# Redesigning a nanobody against L-rhamnose mutarotase

The target is L-rhamnose mutarotase from Actinomycetes: MSSAGPGEPFEFHTFLAPGRGPAYDDFHRAIPADLDAVMRAAGVIAWRIYRNDLILTHQVVALDRQHMDEVLDKDPVNQRWQQEVAPYLVDTPATDIGDDPGDLVWDFSWPTR

The starting nanobody, numbered sequentially along its chain: QVQLVESGGGLVQAGGSLRLSCAASGLTVSTYTMGWFRQAPGKEREFVAAIILSWLTYYADSVKGRFTISRDNSKNTQYLQMNSLKPEDTAVYYCAAAEDGSGYRSEDYDYWGQGTQVTVSS

Folding the sequences together gives this model.
Amino acid sequence: MSSAGPGEPFEFHTFLAPGRGPAYDDFHRAIPADLDAVMRAAGVIAWRIYRNDLILTHQVVALDRQHMDEVLDKDPVNQRWQQEVAPYLVDTPATDIGDDPGDLVWDFSWPTR
Amino acid sequence: QVQLVESGGGLVQAGGSLRLSCAASGLTVSTYTMGWFRQAPGKEREFVAAIILSWLTYYADSVKGRFTISRDNSKNTQYLQMNSLKPEDTAVYYCAAAEDGSGYRSEDYDYWGQGTQVTVSS
Repeated sequence: MSSAGPGEPFEFHTFLAPGRGPAYDDFHRAIPADLDAVMRAAGVIAWRIYRNDLILTHQVVALDRQHMDEVLDKDPVNQRWQQEVAPYLVDTPATDIGDDPGDLVWDFSWPTR
Repeated sequence: QVQLVESGGGLVQAGGSLRLSCAASGLTVSTYTMGWFRQAPGKEREFVAAIILSWLTYYADSVKGRFTISRDNSKNTQYLQMNSLKPEDTAVYYCAAAEDGSGYRSEDYDYWGQGTQVTVSS
């Protein structure tokens, strides 16, 4: 496998507080330029978020997952973004995660299309 | 082969603290979802905490504010700091690892440790 190929994909879920779906969608309508730059610097190739009611499915491709995590964890732009998202989220869902991830509400990809 | 080895359990009085460790080999903790589960006698195994990314952690409602999950990539080890312990926290605590998943669902985890006993006396 080429070391220059795309990174390894991984998936995880986050969960919305009741009634926060539409506001979450609106908040994610556009990617701010500073966040876009940080994600590129961290080696994020793709980050997609799908919403099915209160369940958010994150699908991520990164060049190096450990490096991405270390850069984003310490970056003030990402920290501010996570603080802004936090009021929408709860730690565990009120409903079970189903098989249908729902509709795409956030789409970052590199290279820029 | 993947091995997860828990340590740090023991007997502690209510209100006390313990720090559990989970040393991993055969996988890299920074590229896995790492979790803690617990099982009291006669009960089903229940979710305690998970770490997906260093800034993305989850806790069961019963432990939120008292327990903290973290990891040290240089030691390939994850930790569960347990403060303000209650008799209800008495259980065998299990470390677990998954490549993907929700974090809270035990069925998403591929690898499990043997467990470490935590006993909280009143």

All structures here are predictions, and the outcomes are computed from their interfaces rather than measured.

Variant 1. Changing the binder's valine 29 to isoleucine and leucine 53 to asparagine gives a design that ranks far lower than the reference, meaning the best design so far, here the starting one. Position 29 has no lasting contact either way. Leu53, in the CDR2 loop, rests against the target's Phe12 and Asp69, whereas Asn53 only grazes them. Binder Tyr58 gains a contact with target Thr14, but the loss of a hydrophobic partner for Phe12 probably matters more.

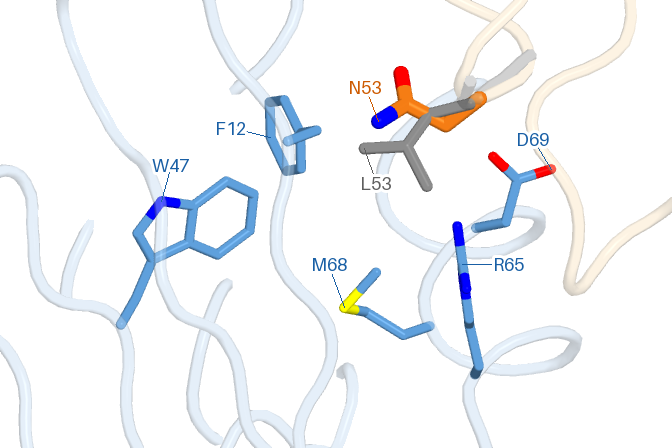
Leucine 53 to asparagine, with the old side chain gray, the new one orange and target residues, including Phe12 and Asp69, blue. Only one of the repeated predictions is pictured each time, with dashes for its possible hydrogen bonds; the text counts only contacts that most of the models share.

Variant 2. Isoleucine 52 to phenylalanine and tyrosine 59 to valine, both in CDR2, together rank far lower. In the reference, Ile52 lies against target Phe12 and Tyr59 makes a backbone hydrogen bond to target Asp91. The variant cannot be placed reliably on the target, so its contacts are unknown. One possibility is that a rigid ring at 52 crowds Phe12.

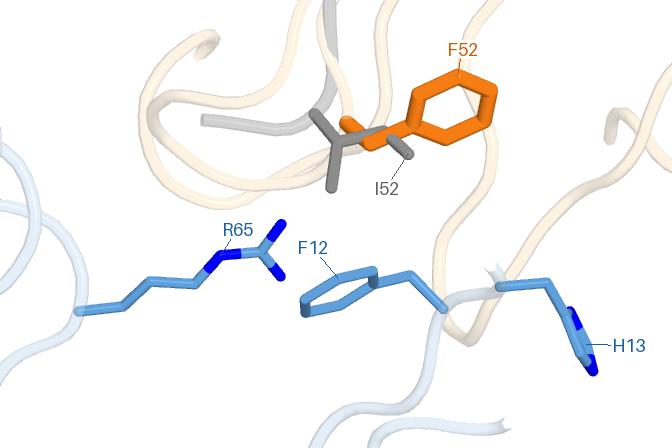
Isoleucine 52 to phenylalanine, overlaid on the reference pose near target Phe12, His13 and Arg65.

Variant 3. With leucine 53 to tyrosine, tryptophan 55 to histidine and serine 102 to leucine, the design ranks much lower. Ser102 in CDR3 hardly meets the target, but Leu53 contacts target Phe12, and Trp55 spreads across target Trp47, Leu72, Asp73 and Gln82. No dependable pose emerges for the variant. Histidine, being smaller and more polar, may be unable to cover the patch that tryptophan does.

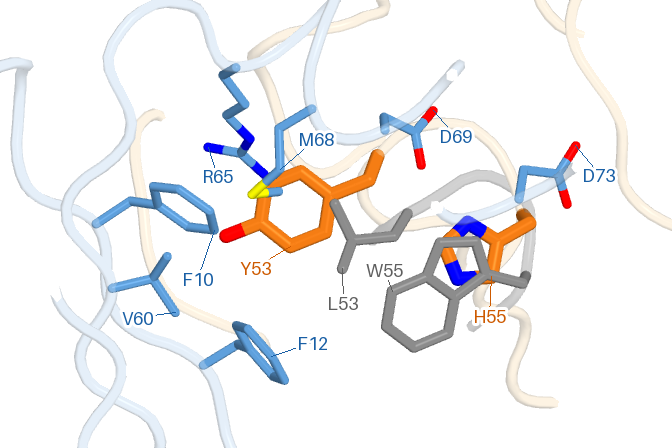
Leucine 53 to tyrosine and tryptophan 55 to histidine, overlaid on the reference pose near target Phe12, Asp69 and Asp73.

Variant 4. The replacements all fall in CDR3: glutamate 99 to tyrosine, aspartate 100 to asparagine and tyrosine 104 to valine. This variant ranks higher and becomes the reference. Glu99 only brushes target Phe10 and Arg65, while Tyr99 lies against Glu8 and Phe10, hydrogen bonds to the Glu8 backbone and makes a backbone hydrogen bond to Arg65. Asn100 keeps aspartate's bond to the backbone of target Glu11. The smaller Val104 retains target Pro93 but gives up Phe15 and Thr92, and binder Tyr59 loses its bond to target Asp91. The new ring at 99 and the removal of negative charge near the target's glutamates are both plausible contributors.

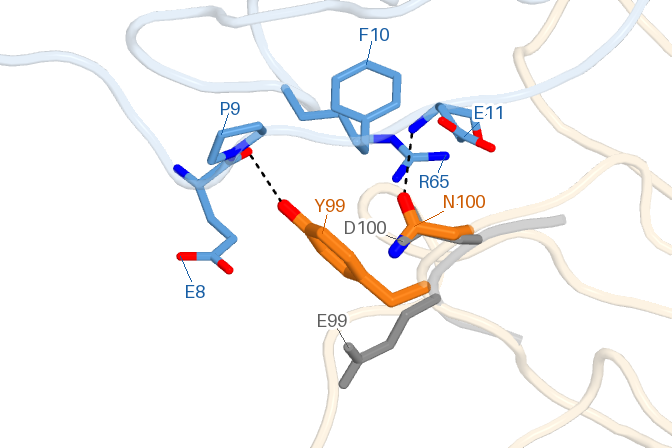
Glutamate 99 to tyrosine and aspartate 100 to asparagine, with target Glu8, Phe10, Glu11 and Arg65.

Variant 5. Leucine 53 to histidine, tyrosine 99 to arginine and serine 102 to threonine yield a lower rank. His53 keeps leucine's partners, adds target Phe10 and hydrogen bonds to Asp69, while Thr102 turns a simple contact with target His13 into hydrogen bonding. However, Arg99 loses tyrosine's hold on target Glu8 and Phe10 and merely skims the like-charged Arg65. Binder Trp55 also slips off target Leu72. The new hydrogen bonds apparently do not repay these losses.

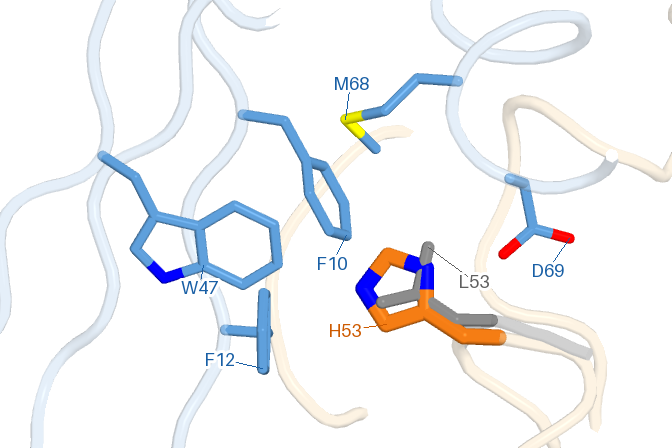
Leucine 53 to histidine, with target Phe10, Phe12 and Asp69.

Variant 6. This design combines isoleucine 52 to glutamate, tryptophan 55 to serine and tyrosine 58 to methionine. It ranks far lower, and its placement is uncertain. In the reference, Tyr58 hydrogen bonds to the backbone of target His13 and touches Phe15, Asp91 and Pro93. Methionine has neither its ring nor its hydroxyl, serine offers little of Trp55's surface, and Glu52 would put a charge beside target Phe12. Any of these could be responsible.

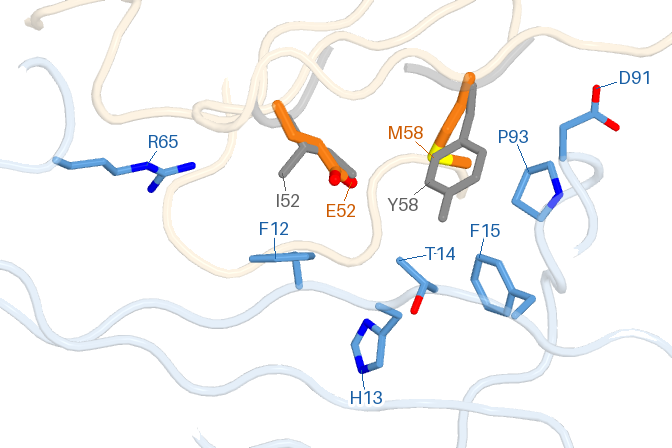
Tyrosine 58 to methionine and isoleucine 52 to glutamate, overlaid on the reference pose near target Phe12, His13, Phe15 and Asp91.

Variant 7. Pairing leucine 53 to glutamate with arginine 105 to leucine sends the rank far lower. The reference's Leu53 touches target Phe12 and Asp69, and its Arg105 touches target Thr95. The variant gives no trustworthy arrangement to compare, but a carboxylate between an aromatic ring and an aspartate would be expected to sacrifice hydrophobic contact and add repulsion.

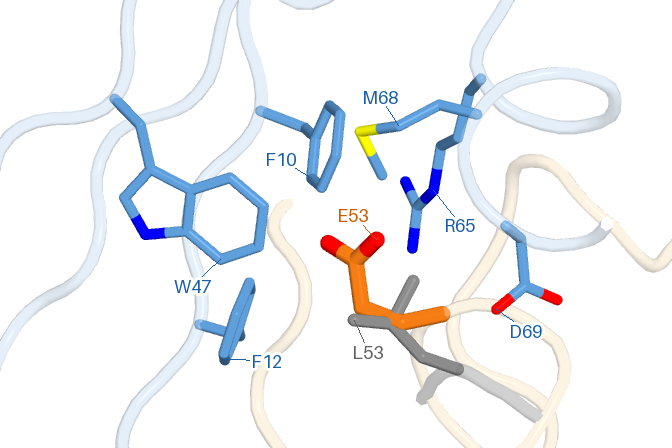
Leucine 53 to glutamate, overlaid on the reference pose near target Phe12 and Asp69.

Variant 8. Valine 29 to isoleucine comes with isoleucine 52 to proline and tyrosine 99 to glutamate. The result ranks far lower, with no settled pose. Val29 has no regular target partner, whereas Ile52 contacts target Phe12 and makes a backbone hydrogen bond to Arg65. Proline might reshape that loop. Glu99 removes the ring that meets target Phe10 and would restore a negative charge near Glu8, another plausible cost.

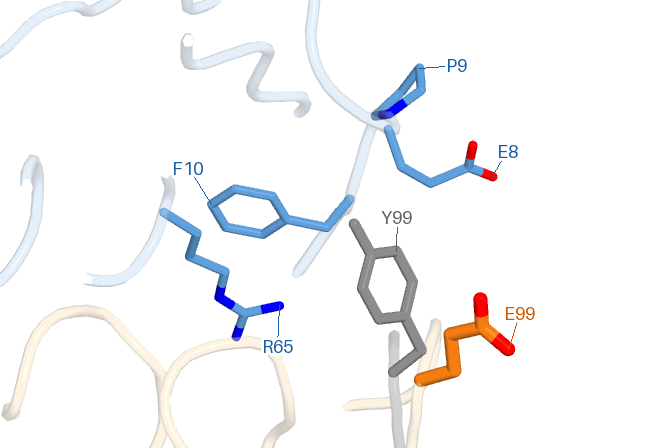
Tyrosine 99 to glutamate, overlaid on the reference pose near target Glu8, Phe10 and Arg65.

Variant 9. A design carrying tyrosine 58 to valine and asparagine 100 to glycine ranks much lower. The old residues hydrogen bond to the target backbone, Tyr58 at His13 and Asn100 at Glu11, and the new ones cannot be located with confidence. Valine is probably too short to span target Phe15, Asp91 and Pro93, and glycine may loosen CDR3.

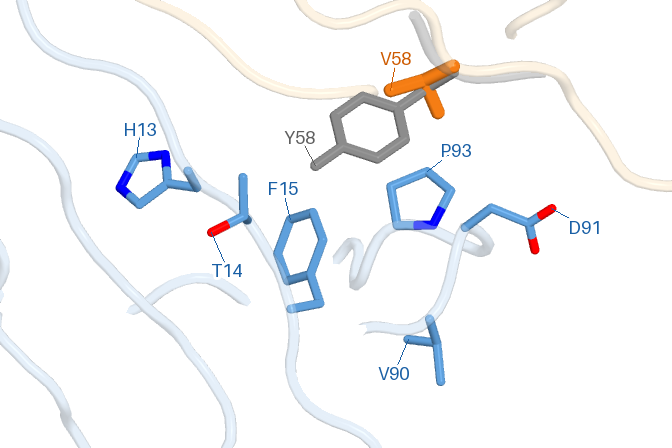
Tyrosine 58 to valine, overlaid on the reference pose near target His13, Phe15, Asp91 and Pro93.

Variant 10. The replacements are tyrosine 58 to phenylalanine, tyrosine 99 to phenylalanine and serine 102 to tyrosine. The design ranks far lower, and the binder shifts on the target. Phe58 leaves its patch and only brushes target Ala4 and Gly5, while Phe99 has no stable partner. Position 102 trades target His13 for Ile45, Leu63 and Trp110, and binder Gly101 loses its backbone pairing with target Glu11. The missing hydroxyls, the added bulk at 102, or both could drive the move.

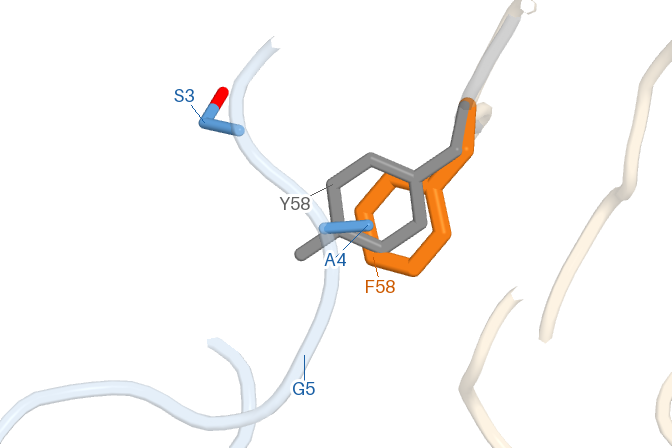
Tyrosine 58 to phenylalanine, with the old binder overlaid on the new pose near target Ser3, Ala4 and Gly5.

Variant 11. Leucine 53 to asparagine plus tyrosine 99 to glutamate ranks far lower. The predicted complex is too uncertain to read, but the reference uses these positions to cover target Phe12 and Phe10, respectively. An amide and a carboxylate are likely poor partners for those rings, consistent with variants 1 and 8.

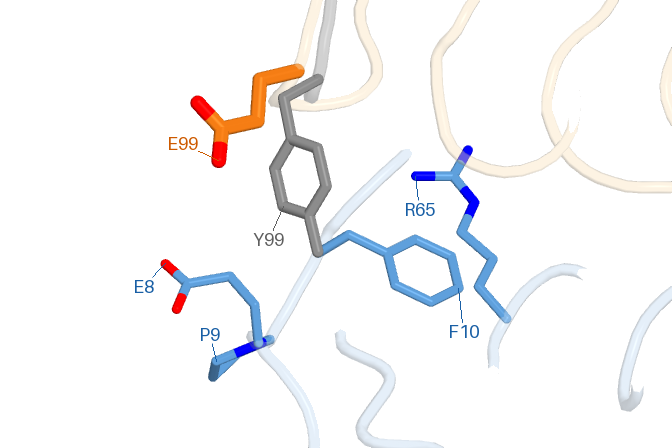
Tyrosine 99 to glutamate, superimposed on the reference pose beside target Glu8, Pro9 and Phe10.

Variant 12. This design combines isoleucine 52 to proline, tyrosine 59 to phenylalanine and glycine 101 to tryptophan. It ranks higher, and all three replacements carry forward. Trp101 keeps glycine's backbone pairing with target Glu11, adds a backbone hydrogen bond to His13 and nestles against Phe12, His13, Phe15 and Pro93. Pro52 still touches target Phe12 but lacks isoleucine's bond to Arg65. Phe59 pairs backbone to backbone with target Asp91, which Tyr59 scarcely reaches in the previous reference. Some contacts disappear, including binder Trp55's with target Trp47. Filling an aromatic patch with a large ring is an appealing explanation, though Trp101 is not tested alone. Proline at 52, also present in variant 8, is evidently tolerable in this setting.

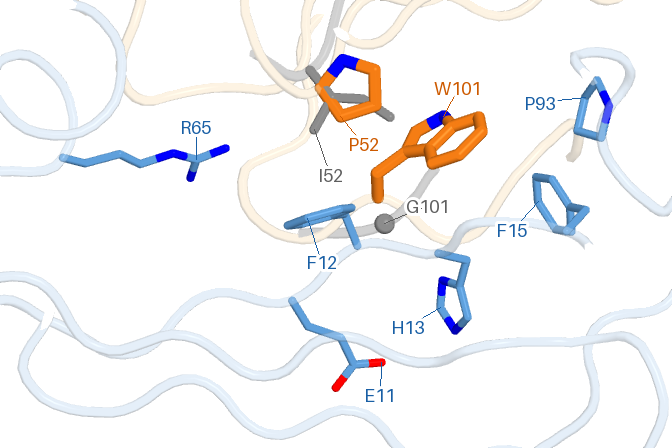
Glycine 101 to tryptophan and isoleucine 52 to proline, with target Glu11, Phe12, His13, Phe15 and Pro93.

Variant 13. With threonine 31 to glycine, phenylalanine 59 to tyrosine and tyrosine 99 to serine, the design ranks far lower and finds no convincing pose. Thr31 in CDR1 leans on target Arg65 and Gln66, Phe59 bonds to the backbone of target Asp91, and Tyr99 covers target Phe10. Since earlier references accommodate Tyr59, suspicion falls mainly on the side-chain surface removed at 31 and 99.

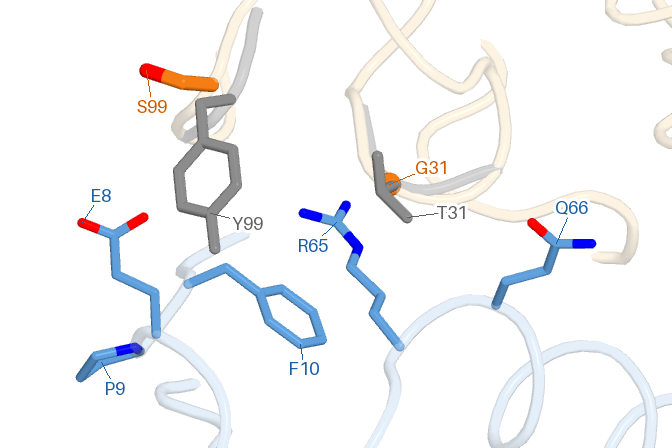
Tyrosine 99 to serine and threonine 31 to glycine, overlaid on the reference pose near target Phe10, Arg65 and Gln66.

Variant 14. Serine 54 to methionine, tryptophan 55 to aspartate and serine 102 to tyrosine together rank much lower. In the reference, Ser54 hydrogen bonds to target Asp69, Trp55 lies over target Asp69, Leu72, Asp73 and Gln82, and Ser102 only skims target His13 and Ile97. The new contacts are unresolved. Methionine lacks serine's hydroxyl, Asp55 would face an already acidic helix, and Tyr102 may not have room.

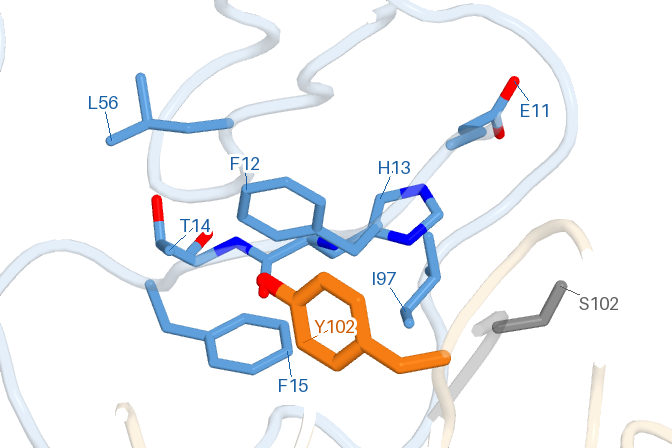
Serine 102 to tyrosine, overlaid on the reference pose near target His13, Phe15 and Ile97.

Variant 15. Changing leucine 53 to phenylalanine and asparagine 100 to leucine produces a far lower rank. Position 53 goes from touching target Phe12 and Trp47 to touching Phe10, Phe12, Met68 and Asp69. Leu100 still bonds to the backbone of target Glu11 and now leans on Phe10. Elsewhere, binder Thr31, Pro52 and Asn73 lose contacts with target Arg65, Phe12 and Glu70, respectively. The larger ring may displace its neighbours, but the contacts do not clearly explain so large a drop.

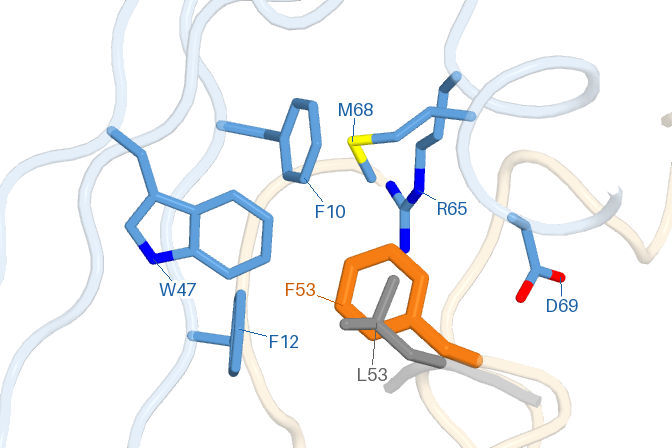
Leucine 53 to phenylalanine, with target Phe10, Phe12, Met68 and Asp69.

Variant 16. Threonine 31 to glutamine and threonine 33 to alanine, both in CDR1, rank higher as a pair and enter the reference. Like threonine, Gln31 makes a backbone hydrogen bond to target Arg65 and rests against Arg65 and Gln66. Position 33 only grazes Arg65 before and after, and binder Pro52 loses its contact with target Phe12. These contacts leave the improvement unexplained.

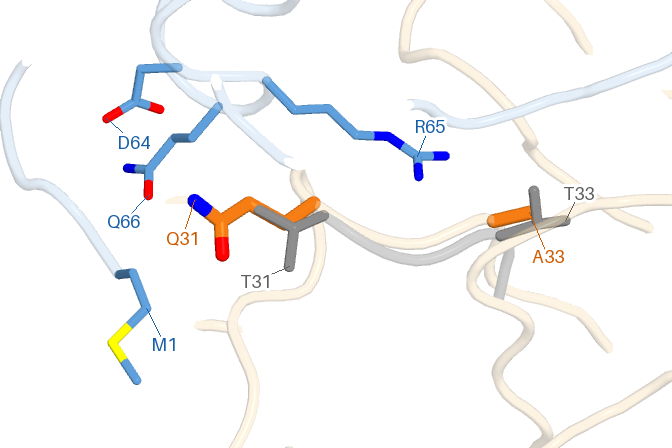
Threonine 31 to glutamine and threonine 33 to alanine, with target Asp64, Arg65 and Gln66.

Variant 17. The replacements are serine 54 to arginine, phenylalanine 59 to arginine and asparagine 100 to lysine. The variant ranks far lower and has no reliable placement. All three old residues form hydrogen bonds with the target: Ser54 to Asp69, Phe59 through the backbone to Asp91 and Thr92, and Asn100 to Glu11. Positive charges might seem suited to these largely acidic partners, but such long side chains may disrupt the close fit that the bonds require.

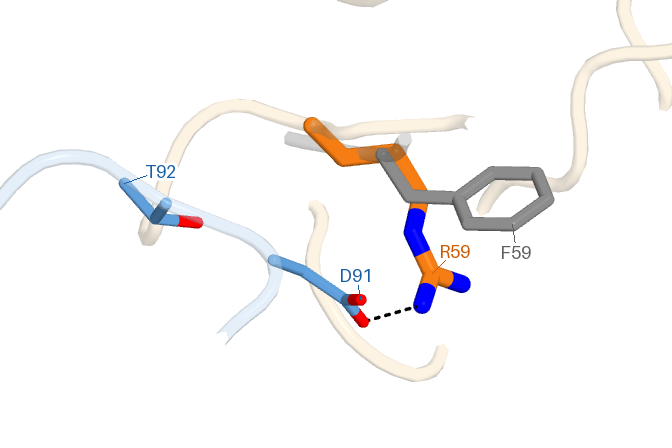
Phenylalanine 59 to arginine, with target Asp91 and Thr92.

Variant 18. A design carrying tyrosine 32 to glutamine, tyrosine 58 to lysine and tyrosine 99 to glycine ranks much lower. Tyr32 has only a glancing contact with target Arg65, but Tyr58 covers target Thr14, Phe15, Asp91 and Pro93, and Tyr99 engages target Glu8, Phe10 and Arg65. The variant's pose is uncertain, plausibly because neither lysine nor glycine can supply a broad, flat surface.

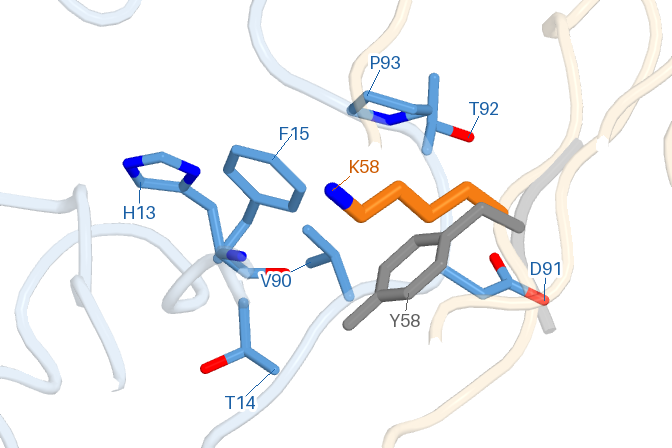
Tyrosine 58 to lysine, overlaid on the reference pose near target Thr14, Phe15, Asp91 and Pro93.

The best design overall is variant 16, which ranks far higher than the start and has a confidently predicted interface. It carries Gln31 and Ala33 in CDR1, Pro52 and Phe59 in CDR2, and Tyr99, Asn100, Trp101 and Val104 in CDR3.

Its sequence is: QVQLVESGGGLVQAGGSLRLSCAASGLTVSQYAMGWFRQAPGKEREFVAAIPLSWLTYFADSVKGRFTISRDNSKNTQYLQMNSLKPEDTAVYYCAAAYNWSGVRSEDYDYWGQGTQVTVSS

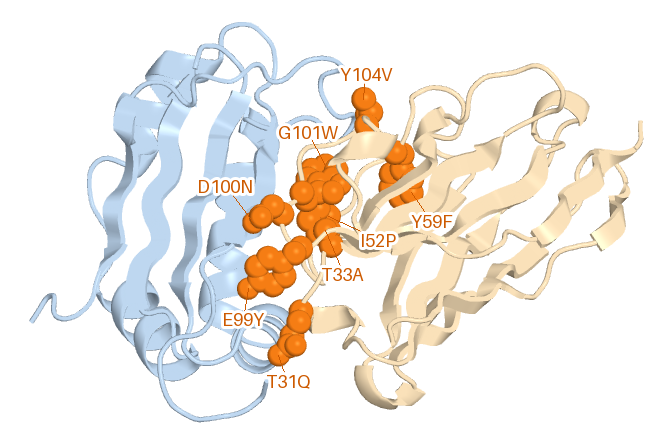
The whole final complex, with the target pale blue, the binder pale orange and side chains that differ from the start as orange spheres.

Against this target, the predictions favor a binder that covers the rings of target Phe10, Phe12 and Phe15 while hydrogen bonding to the nearby backbone. CDR3 does this with tyrosine at 99, a neutral asparagine at 100 and tryptophan at 101. CDR2 contributes medium-sized hydrophobic side chains, Leu53 and Leu56, against target Phe12, and a tyrosine at 58 that spans target Phe15 and Pro93.

Along the target helix bearing Asp69 and Asp73, the favored binder residues are a small hydrogen-bonding serine at 54 and a broad tryptophan at 55, with glutamine at 31 beside target Arg65 and Gln66. Binder Phe59 pairs through its backbone with target Asp91. The binder's framework supplies complementary charge, with salt bridges from Lys64 to target Asp91 and from Arg71 to target Asp69.

The predictions disfavor designs that swap Leu53 for a polar or aromatic residue, shrink Trp55, replace Tyr58 or Tyr99, enlarge Ser54 or Ser102, or put new charges at the central contacts. Because every variant changes several residues, these are patterns across combinations, and the effect of any single replacement remains an inference.